# Two Helices on the Face of a DjlA Domain

The site considered here poses a mixed chemical problem. Part of it is greasy, built from exposed leucine, phenylalanine, isoleucine and valine side chains, and these lie close to a scatter of acidic groups. A binder has to cover the first kind of surface and answer the second, often with neighbouring residues on the same helix.

The target is the co-chaperone DjlA N-terminal domain-containing protein from Hyphomicrobiales, and the sequence shown may be one domain of it. The structures and binding changes described below are all computed, and none has been measured.

Target sequence: MFQQLKTFLNNLTGHDDAPHFKDTDPRLAAAALLVHTISIDGIIAEEEKVKLQGVLKRKYQLSDEDTSELIDEANAADKEAVDLYSFTSILKRNLDEEERLDILAMIWDLVYADGVVHEFEDNLVWRIAELLGISTRDRMIMKKRAEKLSR

Starting binder, a 92-residue minibinder: SKKALIAWLNKLKRVRDTLIKEYLKWKAIGMIVLAILQKKIDNTDDDDEKAKLKDQYAQGKVLLGDMGEEFIRFYNRLEFKIMMTEQAIANQ

Here is the predicted structure of the unmutated complex.
Amino acid sequence: MFQQLKTFLNNLTGHDDAPHFKDTDPRLAAAALLVHTISIDGIIAEEEKVKLQGVLKRKYQLSDEDTSELIDEANAADKEAVDLYSFTSILKRNLDEEERLDILAMIWDLVYADGVVHEFEDNLVWRIAELLGISTRDRMIMKKRAEKLSR
Amino acid sequence: SKKALIAWLNKLKRVRDTLIKEYLKWKAIGMIVLAILQKKIDNTDDDDEKAKLKDQYAQGKVLLGDMGEEFIRFYNRLEFKIMMTEQAIANQ
């Protein structure tokens, strides 16, 4: 959103626009997947952005500045991505099963930020879990746990 | 269900509020940068440097206009979705 203006203004102020994270970094792939899951028309609500920052900061032990850069780069990567397959392929290649379950848990926490899951968000999360190779049983357990915590 | 529609409505409204906030932020930043560029243009004696600054000013002005058009398109789409969701709730 407003990317061409943001890029122009950042270049004029002398900010370095070199990527801070490698395009194969699993932290970038996870952040991009989370951004894709919670955005509407490429827009993330402020409350969900604050929660996303908290989740990524705790998971990856990042500074506030590095977390903000990770989210900005994830937004750019999500706009360039063709489909979910590229993000989930990076995660499957670089993370073990338990680490992938942690990613799915973070997605569920963000989707349940307001305590209710919209039908298309539920379908999207189910598709992501399938692409990550997470069993149907583990998906059901994690969905039920996320619903309980949102009470 | 009505509860699901209300939750969806609230999410749409939060997205709209975020859109307005981002628009106003970047419009303000853009106008400040254009003002600084204008001051630099006024205080620059070298013709080649002045022309470069004028080109940057013209680009910034075009991009501010493009952002305004982008904002209006997203805002209108969100307002339509909000209105339709409110109507669906009222029909429950």

The greasy surface comes largely from the target's first helix, with Leu5, Phe8 and Leu12, and from loop residues such as Phe2, Ile40, Ile43 and Val116. The acids include the target's Asp41, Glu46, Glu47, Glu48, Asp114 and Glu121. Two binder helices, helix 1 and helix 2, face this site. Each mutant below is built on the reference, meaning the best design so far, and replaces it only if predicted to bind better.

## The start of helix 1

The first mutant carries two mutations, arginine 14 to histidine on helix 1 and glutamine 56 to tyrosine on helix 2. The model gives no trustworthy placement for the starting binder, so the contacts of the old residues cannot be read. Against the target, this double mutant is predicted to perform worse than the reference, which stays as it was. The mutant has no dependable pose either, so the contacts offer no explanation.

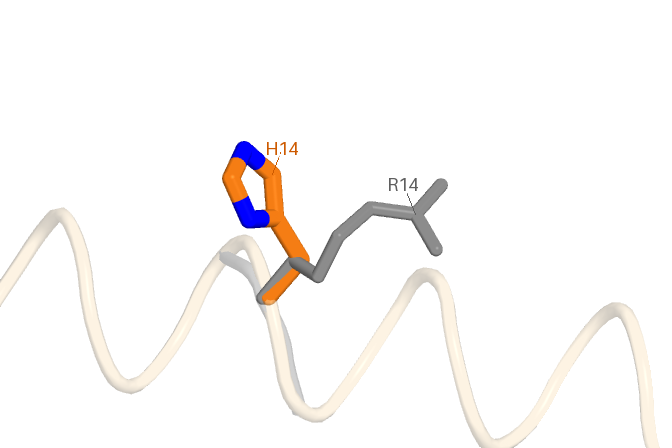
Arginine 14 to histidine in the binder, with the old side chain in gray and the new one in orange; target residues would be blue, but none is close enough to be drawn. These views use one predicted model apiece and draw its polar contacts as dashes; the text counts only contacts that most of the models share.

The next mutant has a single mutation, alanine 7 to leucine, near the start of helix 1. Again, the old residue has no reliable contacts to describe. With leucine 7 in place, predicted binding rises, and this mutant becomes the reference. Leu7 now rests against the target's Val116. The likely reason is size: leucine offers a hydrophobic neighbour much more surface than alanine's single methyl group.

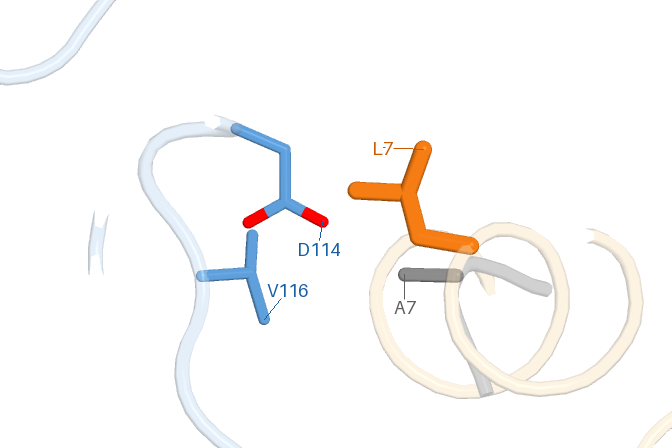
Alanine 7 to leucine in the binder, beside the target's Asp114 and Val116.

## The middle of helix 1 and its partner, helix 2

Two mutations come next: tryptophan 26 to aspartate on helix 1 and phenylalanine 74 to isoleucine on helix 2. In the reference, Trp26 lies against the target's Lys6 and Leu9, and Phe74 against the target's Asp41. With both mutations, the binder may well bind the target far more avidly, according to the model, and the pair is carried forward. Asp26 settles against the target's Met1, Phe2 and Leu5, and its side chain hydrogen-bonds to the backbone of Phe2. Ile74 makes only light contact with the target's Asp41 and Ile43. Elsewhere, the binder's Thr18, Ile29 and Val33 gain contact with the target's Ala45, Leu5 and Phe8, while Glu22, Gln59 and Leu63 lose theirs. The new hydrogen bond probably helps, but the two mutations share the credit.

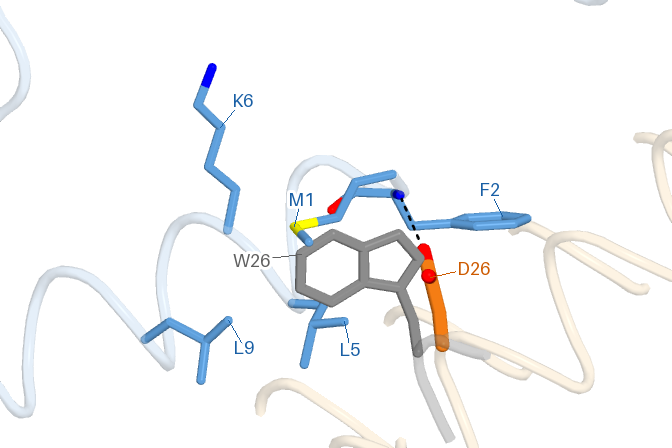
Tryptophan 26 to aspartate in the binder, near the target's Met1, Phe2, Leu5, Lys6 and Leu9.

The following mutant combines alanine 4 to serine and glycine 30 to leucine, both on helix 1. Ala4 has no lasting contact with the target, and Gly30 only grazes the target's Leu5 and Phe8. Incorporating the two mutations is expected to boost affinity, so this mutant is the new reference. Ser4 now lightly meets the target's Val116, Val117 and His118, and Leu30 sits firmly against Leu5 and Phe8. The binder's Leu63 also gains the target's Gln4 and Leu5, although Ile29, Val33 and Leu34 give up contacts nearby. A plausible reason is that leucine supplies a hydrophobic side chain where glycine has none, though serine 4 arrives with it and may contribute.

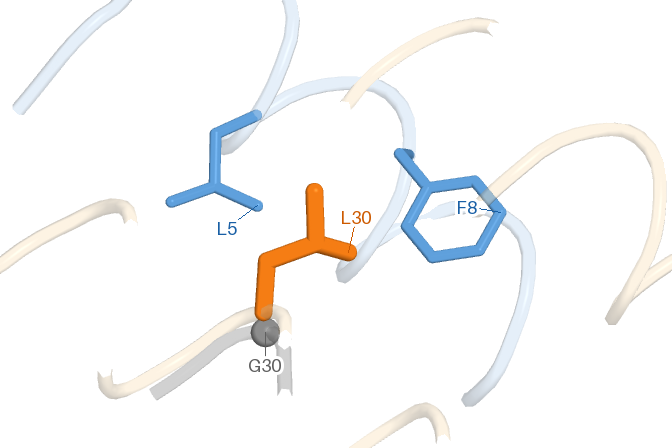
Glycine 30 to leucine in the binder, facing the target's Leu5 and Phe8.

Three mutations now come together: aspartate 26 to alanine, alanine 35 to methionine and lysine 81 to methionine. Asp26 holds its contacts with the target's Met1, Phe2 and Leu5 and its hydrogen bond to the backbone of Phe2. Ala35 has no steady partner on the target, and Lys81, on helix 2, forms a salt bridge with the target's Asp41. Against the target, the triple mutant is predicted to perform far worse than the reference, which is kept. The model no longer finds a dependable pose. Alanine and methionine cannot replace the hydrogen bond or the salt bridge, which probably contributes to the loss.

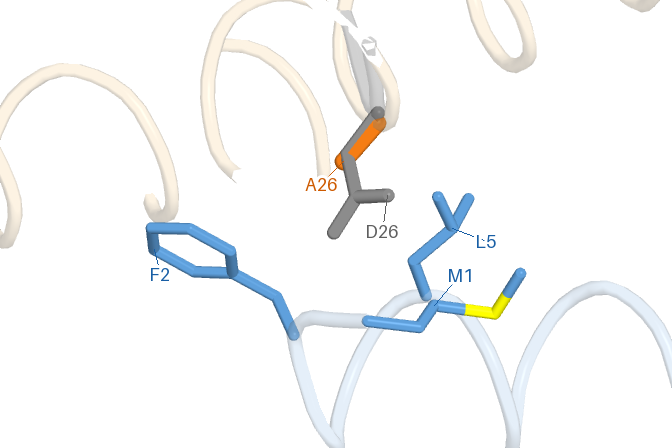
Aspartate 26 to alanine in the binder, laid onto the earlier design's pose, with the target's Met1, Phe2 and Leu5.

## The greasy and charged face of helix 1

Leucine 7 to lysine and tryptophan 8 to arginine form the next pair. Leu7 lies against the target's Ala113 and Val116, and Trp8 against the target's Ile40, His118 and Glu121. With the pair in place, predicted binding falls sharply, and the reference stands. No reliable pose remains. Both mutations put a charge where a hydrophobic side chain had met largely greasy surface, a likely penalty that the two share.

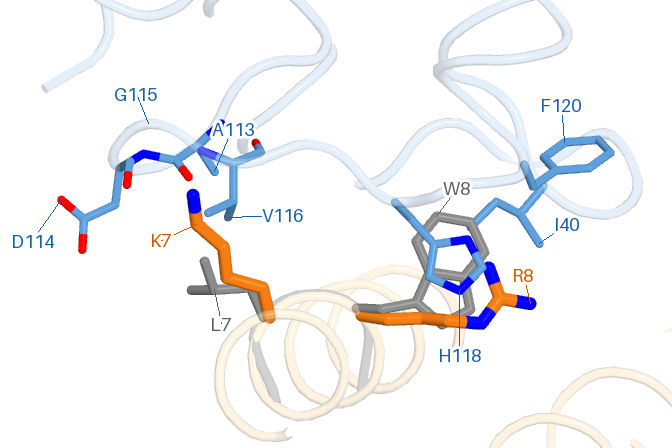
Tryptophan 8 to arginine and leucine 7 to lysine in the binder, laid onto the earlier design's pose, near the target's Ile40, Ala113, Val116 and His118.

Position 7 changes again, this time leucine to methionine, together with lysine 21 to tyrosine. Leu7 has the same contacts as before, and Lys21 lightly touches the target's Glu46. With these mutations, the binder may well bind the target much less avidly, the model suggests, and they are not kept. The pose is lost. Tyrosine gives up lysine's positive charge beside an acid, but that light contact and the mild change at position 7 do not explain so large a fall.

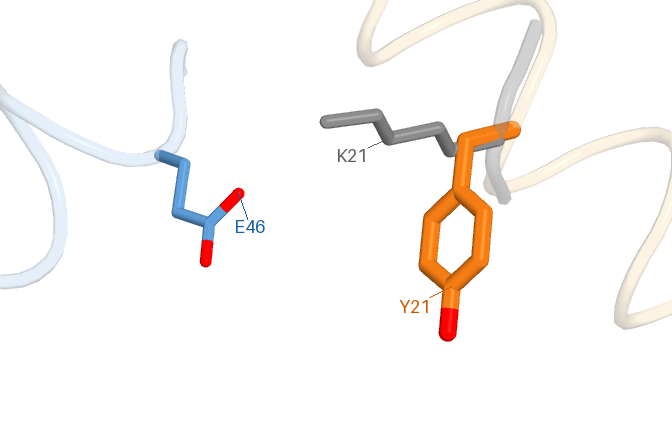
Lysine 21 to tyrosine in the binder, laid onto the earlier design's pose, near the target's Glu46.

A single mutation follows, lysine 11 to phenylalanine. Lys11 rests against the target's Ile40 and Glu48 and forms a salt bridge with the target's Glu121. Incorporating phenylalanine is predicted to reduce affinity greatly, and the reference is unchanged. No trustworthy pose survives. Phenylalanine could still meet Ile40 but carries no charge to pair with Glu121, which is the likely problem. With only one mutation present, the loss belongs to this position.

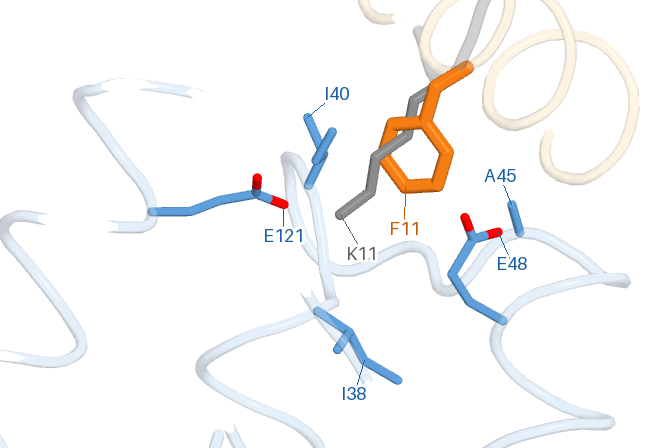
Lysine 11 to phenylalanine in the binder, laid onto the earlier design's pose, with the target's Ile40, Glu48 and Glu121 among the residues drawn.

Next come arginine 14 to lysine, aspartate 26 to alanine and lysine 81 to leucine. Arg14 lies against the target's Glu47 and forms salt bridges with Glu47 and Glu48; Asp26 and Lys81 keep the polar links already described. Against the target, this triple mutant is predicted to perform far worse than the reference, which remains in place. Its pose cannot be trusted. Lysine 14 keeps the positive charge, so the polar links lost at 26 and 81 look the likelier cause, though nothing here separates the three.

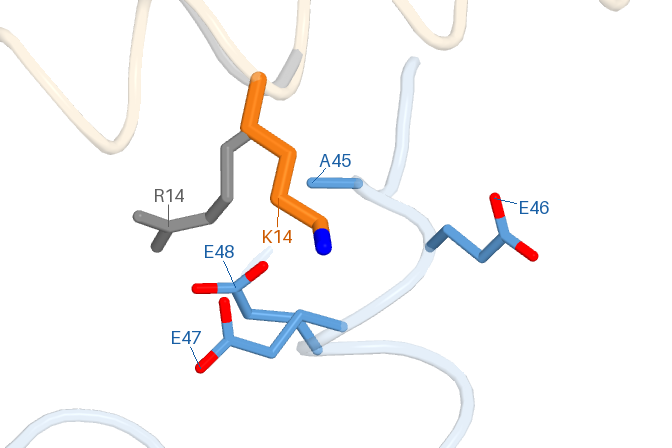
Arginine 14 to lysine in the binder, laid onto the earlier design's pose, near the target's Glu46, Glu47 and Glu48.

Tryptophan 8 to threonine is paired with leucine 19 to aspartate. Trp8 still covers the target's Ile40, His118 and Glu121, while Leu19 lies against the target's Ile43. With both mutations in place, predicted binding falls steeply, and neither is adopted. The model again finds no firm placement. Both mutations remove hydrophobic surface that faces an isoleucine, which probably weakens the fit.

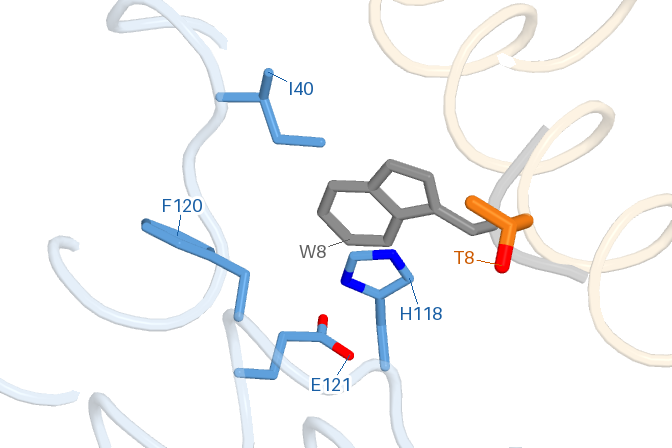
Tryptophan 8 to threonine in the binder, laid onto the earlier design's pose, near the target's Ile40, His118, Phe120 and Glu121.

## Around the target's first helix

The next mutant joins serine 4 to aspartate with glutamine 56 to valine. Ser4 brushes the target's Val116, Val117 and His118, and Gln56, on helix 2, rests against the target's Leu12. With these mutations, the binder may well bind the target far less avidly, by the model's estimate, so the reference holds. The pose is no longer dependable. Aspartate adds a negative charge close to valines, which may be unwelcome, but the old contacts do not account for the size of the drop.

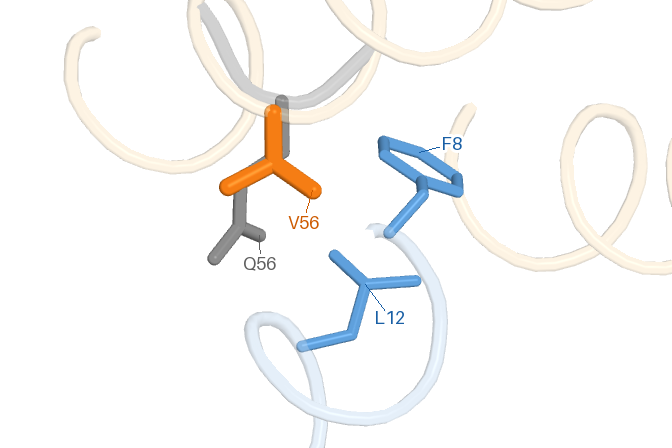
Glutamine 56 to valine in the binder, laid onto the earlier design's pose, near the target's Phe8 and Leu12.

Tyrosine 23 to valine, aspartate 26 to asparagine and leucine 30 to methionine come as a trio. Tyr23 lies against the target's Phe2, Asp26 keeps its links around Met1, Phe2 and Leu5, and Leu30 covers Leu5 and Phe8. Incorporating all three is expected to reduce affinity severely, and the reference stays. No reliable pose is found. Valine and methionine are still hydrophobic and asparagine can still hydrogen-bond, so the contacts leave the scale of the loss unexplained.

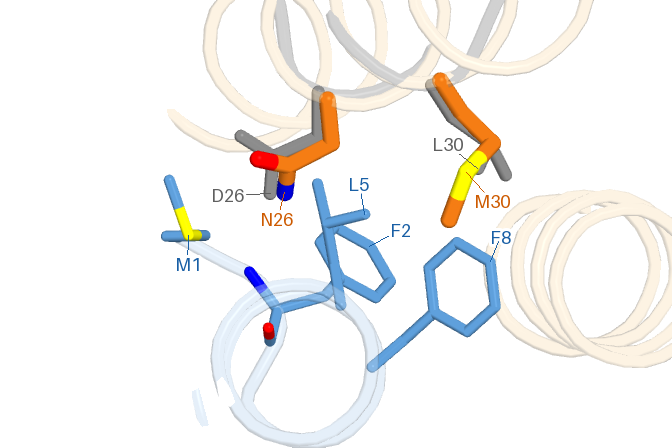
Aspartate 26 to asparagine and leucine 30 to methionine in the binder, laid onto the earlier design's pose, near the target's Met1, Phe2, Leu5 and Phe8.

Another trio consists of tyrosine 23 to isoleucine on helix 1, with leucine 63 to threonine and leucine 64 to glutamate on helix 2. Tyr23 meets the target's Phe2, Leu63 lies against the target's Gln4, Leu5 and Phe8, and Leu64 has no steady contact with the target. Against the target, this mutant is predicted to perform better than the reference and takes its place. Ile23 still covers Phe2, Thr63 keeps Gln4 and Phe8, and Glu64 remains free of the target. The binder's Ile29, Val33 and Glu70 gain the target's Leu5, Phe8 and Gln4, while Asp26 no longer lies against the side of Phe2. The added hydrophobic contact from Ile29 and Val33 may help, but no single mutation can be credited.

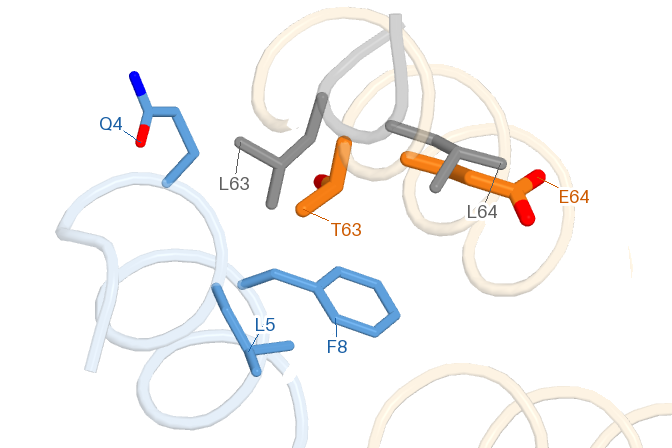
Leucine 63 to threonine and leucine 64 to glutamate in the binder, near the target's Gln4, Leu5 and Phe8.

## Charges, and position 7 once more

Lysine 3 to histidine, arginine 14 to tryptophan and glycine 60 to tyrosine are combined next. Lys3 lies against the target's Asp114, Arg14 forms a salt bridge with the target's Glu47, and Gly60, on helix 2, lightly touches the target's Phe8. With the three in place, predicted binding falls heavily, and the reference is retained. The model has no firm pose to offer. Tryptophan is uncharged and histidine mostly so, and losing positive charge opposite two acids is a likely part of the cost.

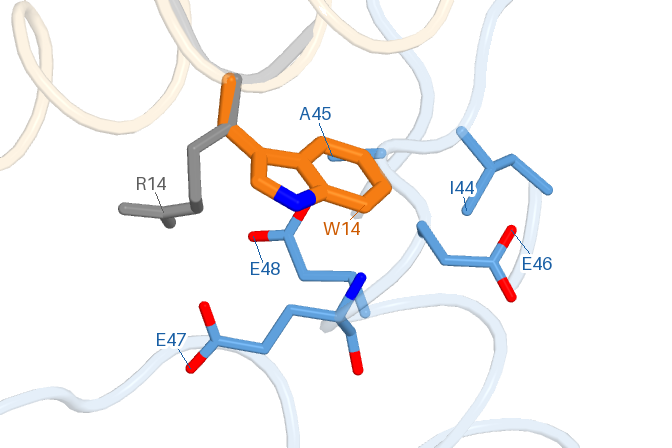
Arginine 14 to tryptophan in the binder, laid onto the earlier design's pose, near the target's Glu46, Glu47 and Glu48.

Leucine 7 to tyrosine, isoleucine 23 to alanine and isoleucine 74 to valine make up another mutant. Leu7 covers the target's Ala113 and Val116, Ile23 meets Phe2, and Ile74 lightly touches Asp41 and Ile43. With these mutations, the binder may well bind the target about as before, the model suggests, so the reference does not change. Tyr7 reaches the target's Val116, Val117, His118 and Glu121 and hydrogen-bonds to Glu121; Ala23 and Val74 keep their predecessors' contacts. The side chain of Ser4 gains a hydrogen bond to the backbone of the target's Val117, and Asp26 regains Phe2, but Lys3 loses Asp114 and Glu70 loses Gln4. Gains and losses may simply offset each other.

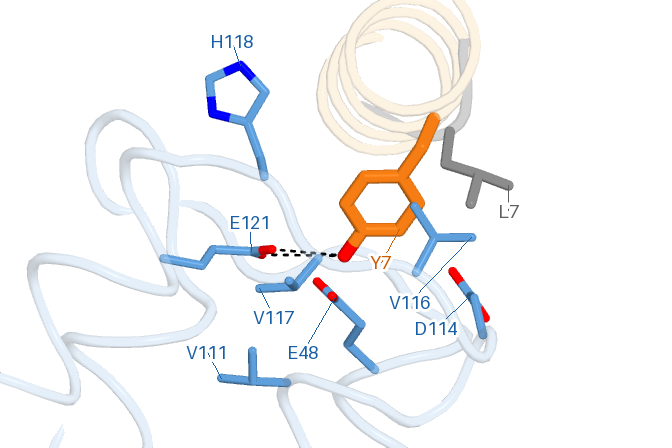
Leucine 7 to tyrosine in the binder, near the target's Val116, Val117, His118 and Glu121.

Leucine 7 to phenylalanine is paired with threonine 18 to glycine. Leu7 has the contacts just described, while Thr18 lies against the target's Ile43 and Ala45 and its side chain hydrogen-bonds to the backbone of Glu46. Incorporating the pair is predicted to reduce affinity greatly, and the reference is kept. Phe7 retains Val116 but not Ala113, Gly18 has no steady contact, and Lys3 loses Asp114. Glycine has no side chain with which to make threonine's contacts, a likely share of the loss.

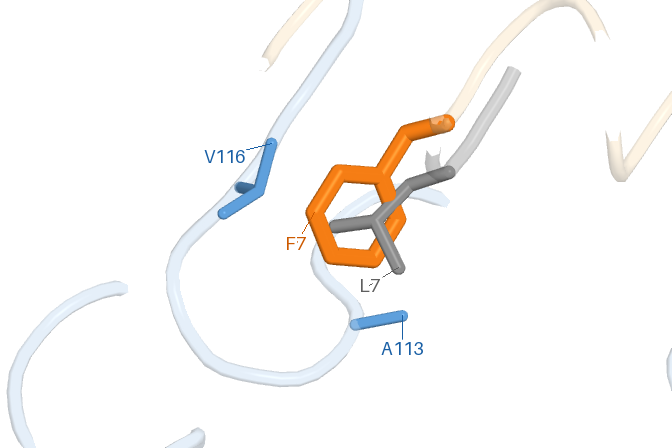
Leucine 7 to phenylalanine in the binder, near the target's Ala113 and Val116.

## The assembled interface

The best design overall is the mutant that brought in isoleucine 23, threonine 63 and glutamate 64, on top of leucine 7, aspartate 26, isoleucine 74, serine 4 and leucine 30. It is predicted to bind far better than the starting binder, and its modelled pose is a confident one.

Final binder: SKKSLILWLNKLKRVRDTLIKEILKDKAILMIVLAILQKKIDNTDDDDEKAKLKDQYAQGKVTEGDMGEEFIRIYNRLEFKIMMTEQAIANQ

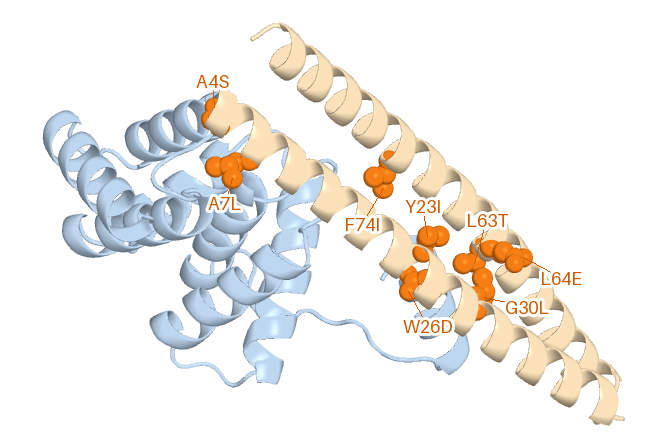
The whole final complex, with the target in pale blue, the binder in pale orange and the side chains that differ from the start shown as orange spheres.

## What this target wants from a binder

The predictions favor a helix 1 that alternates between greasy and charged contacts. Near its start, position 7 wants a hydrophobic side chain of some size. Leucine beats alanine on its own, and tyrosine appears tolerable in company, while lysine, methionine and phenylalanine occur only in losing combinations. Tryptophan 8 and leucine 19 cover the target's Ile40 and Ile43, and polar replacements there coincide with large predicted losses.

Positive charge suits the acidic patches. Lysine 11, opposite the target's Glu121, has the clearest support because it was changed alone. Arginine 14 and lysine 81 face the target's Glu47 and Asp41, and every mutant that alters either is predicted to do worse, though always with other changes present. Arginine 77 also pairs with Asp41 but is untested.

Around the target's Phe2, Leu5 and Phe8, the predictions favor aspartate at 26, for its hydrogen bond to the backbone of Phe2, and leucine at 30. Position 23 looks more forgiving, since tyrosine, isoleucine and alanine all keep contact with Phe2. Threonine 18 also seems worth keeping for its hydrogen bond to the backbone of Glu46.

What to avoid, on this evidence, is trading a paired charge for a greasy side chain, placing a charge on the hydrophobic contacts, or stripping a contacting side chain down to glycine. Most of these lessons rest on mutations made together, so they are best held as expectations until the positions are tested one at a time.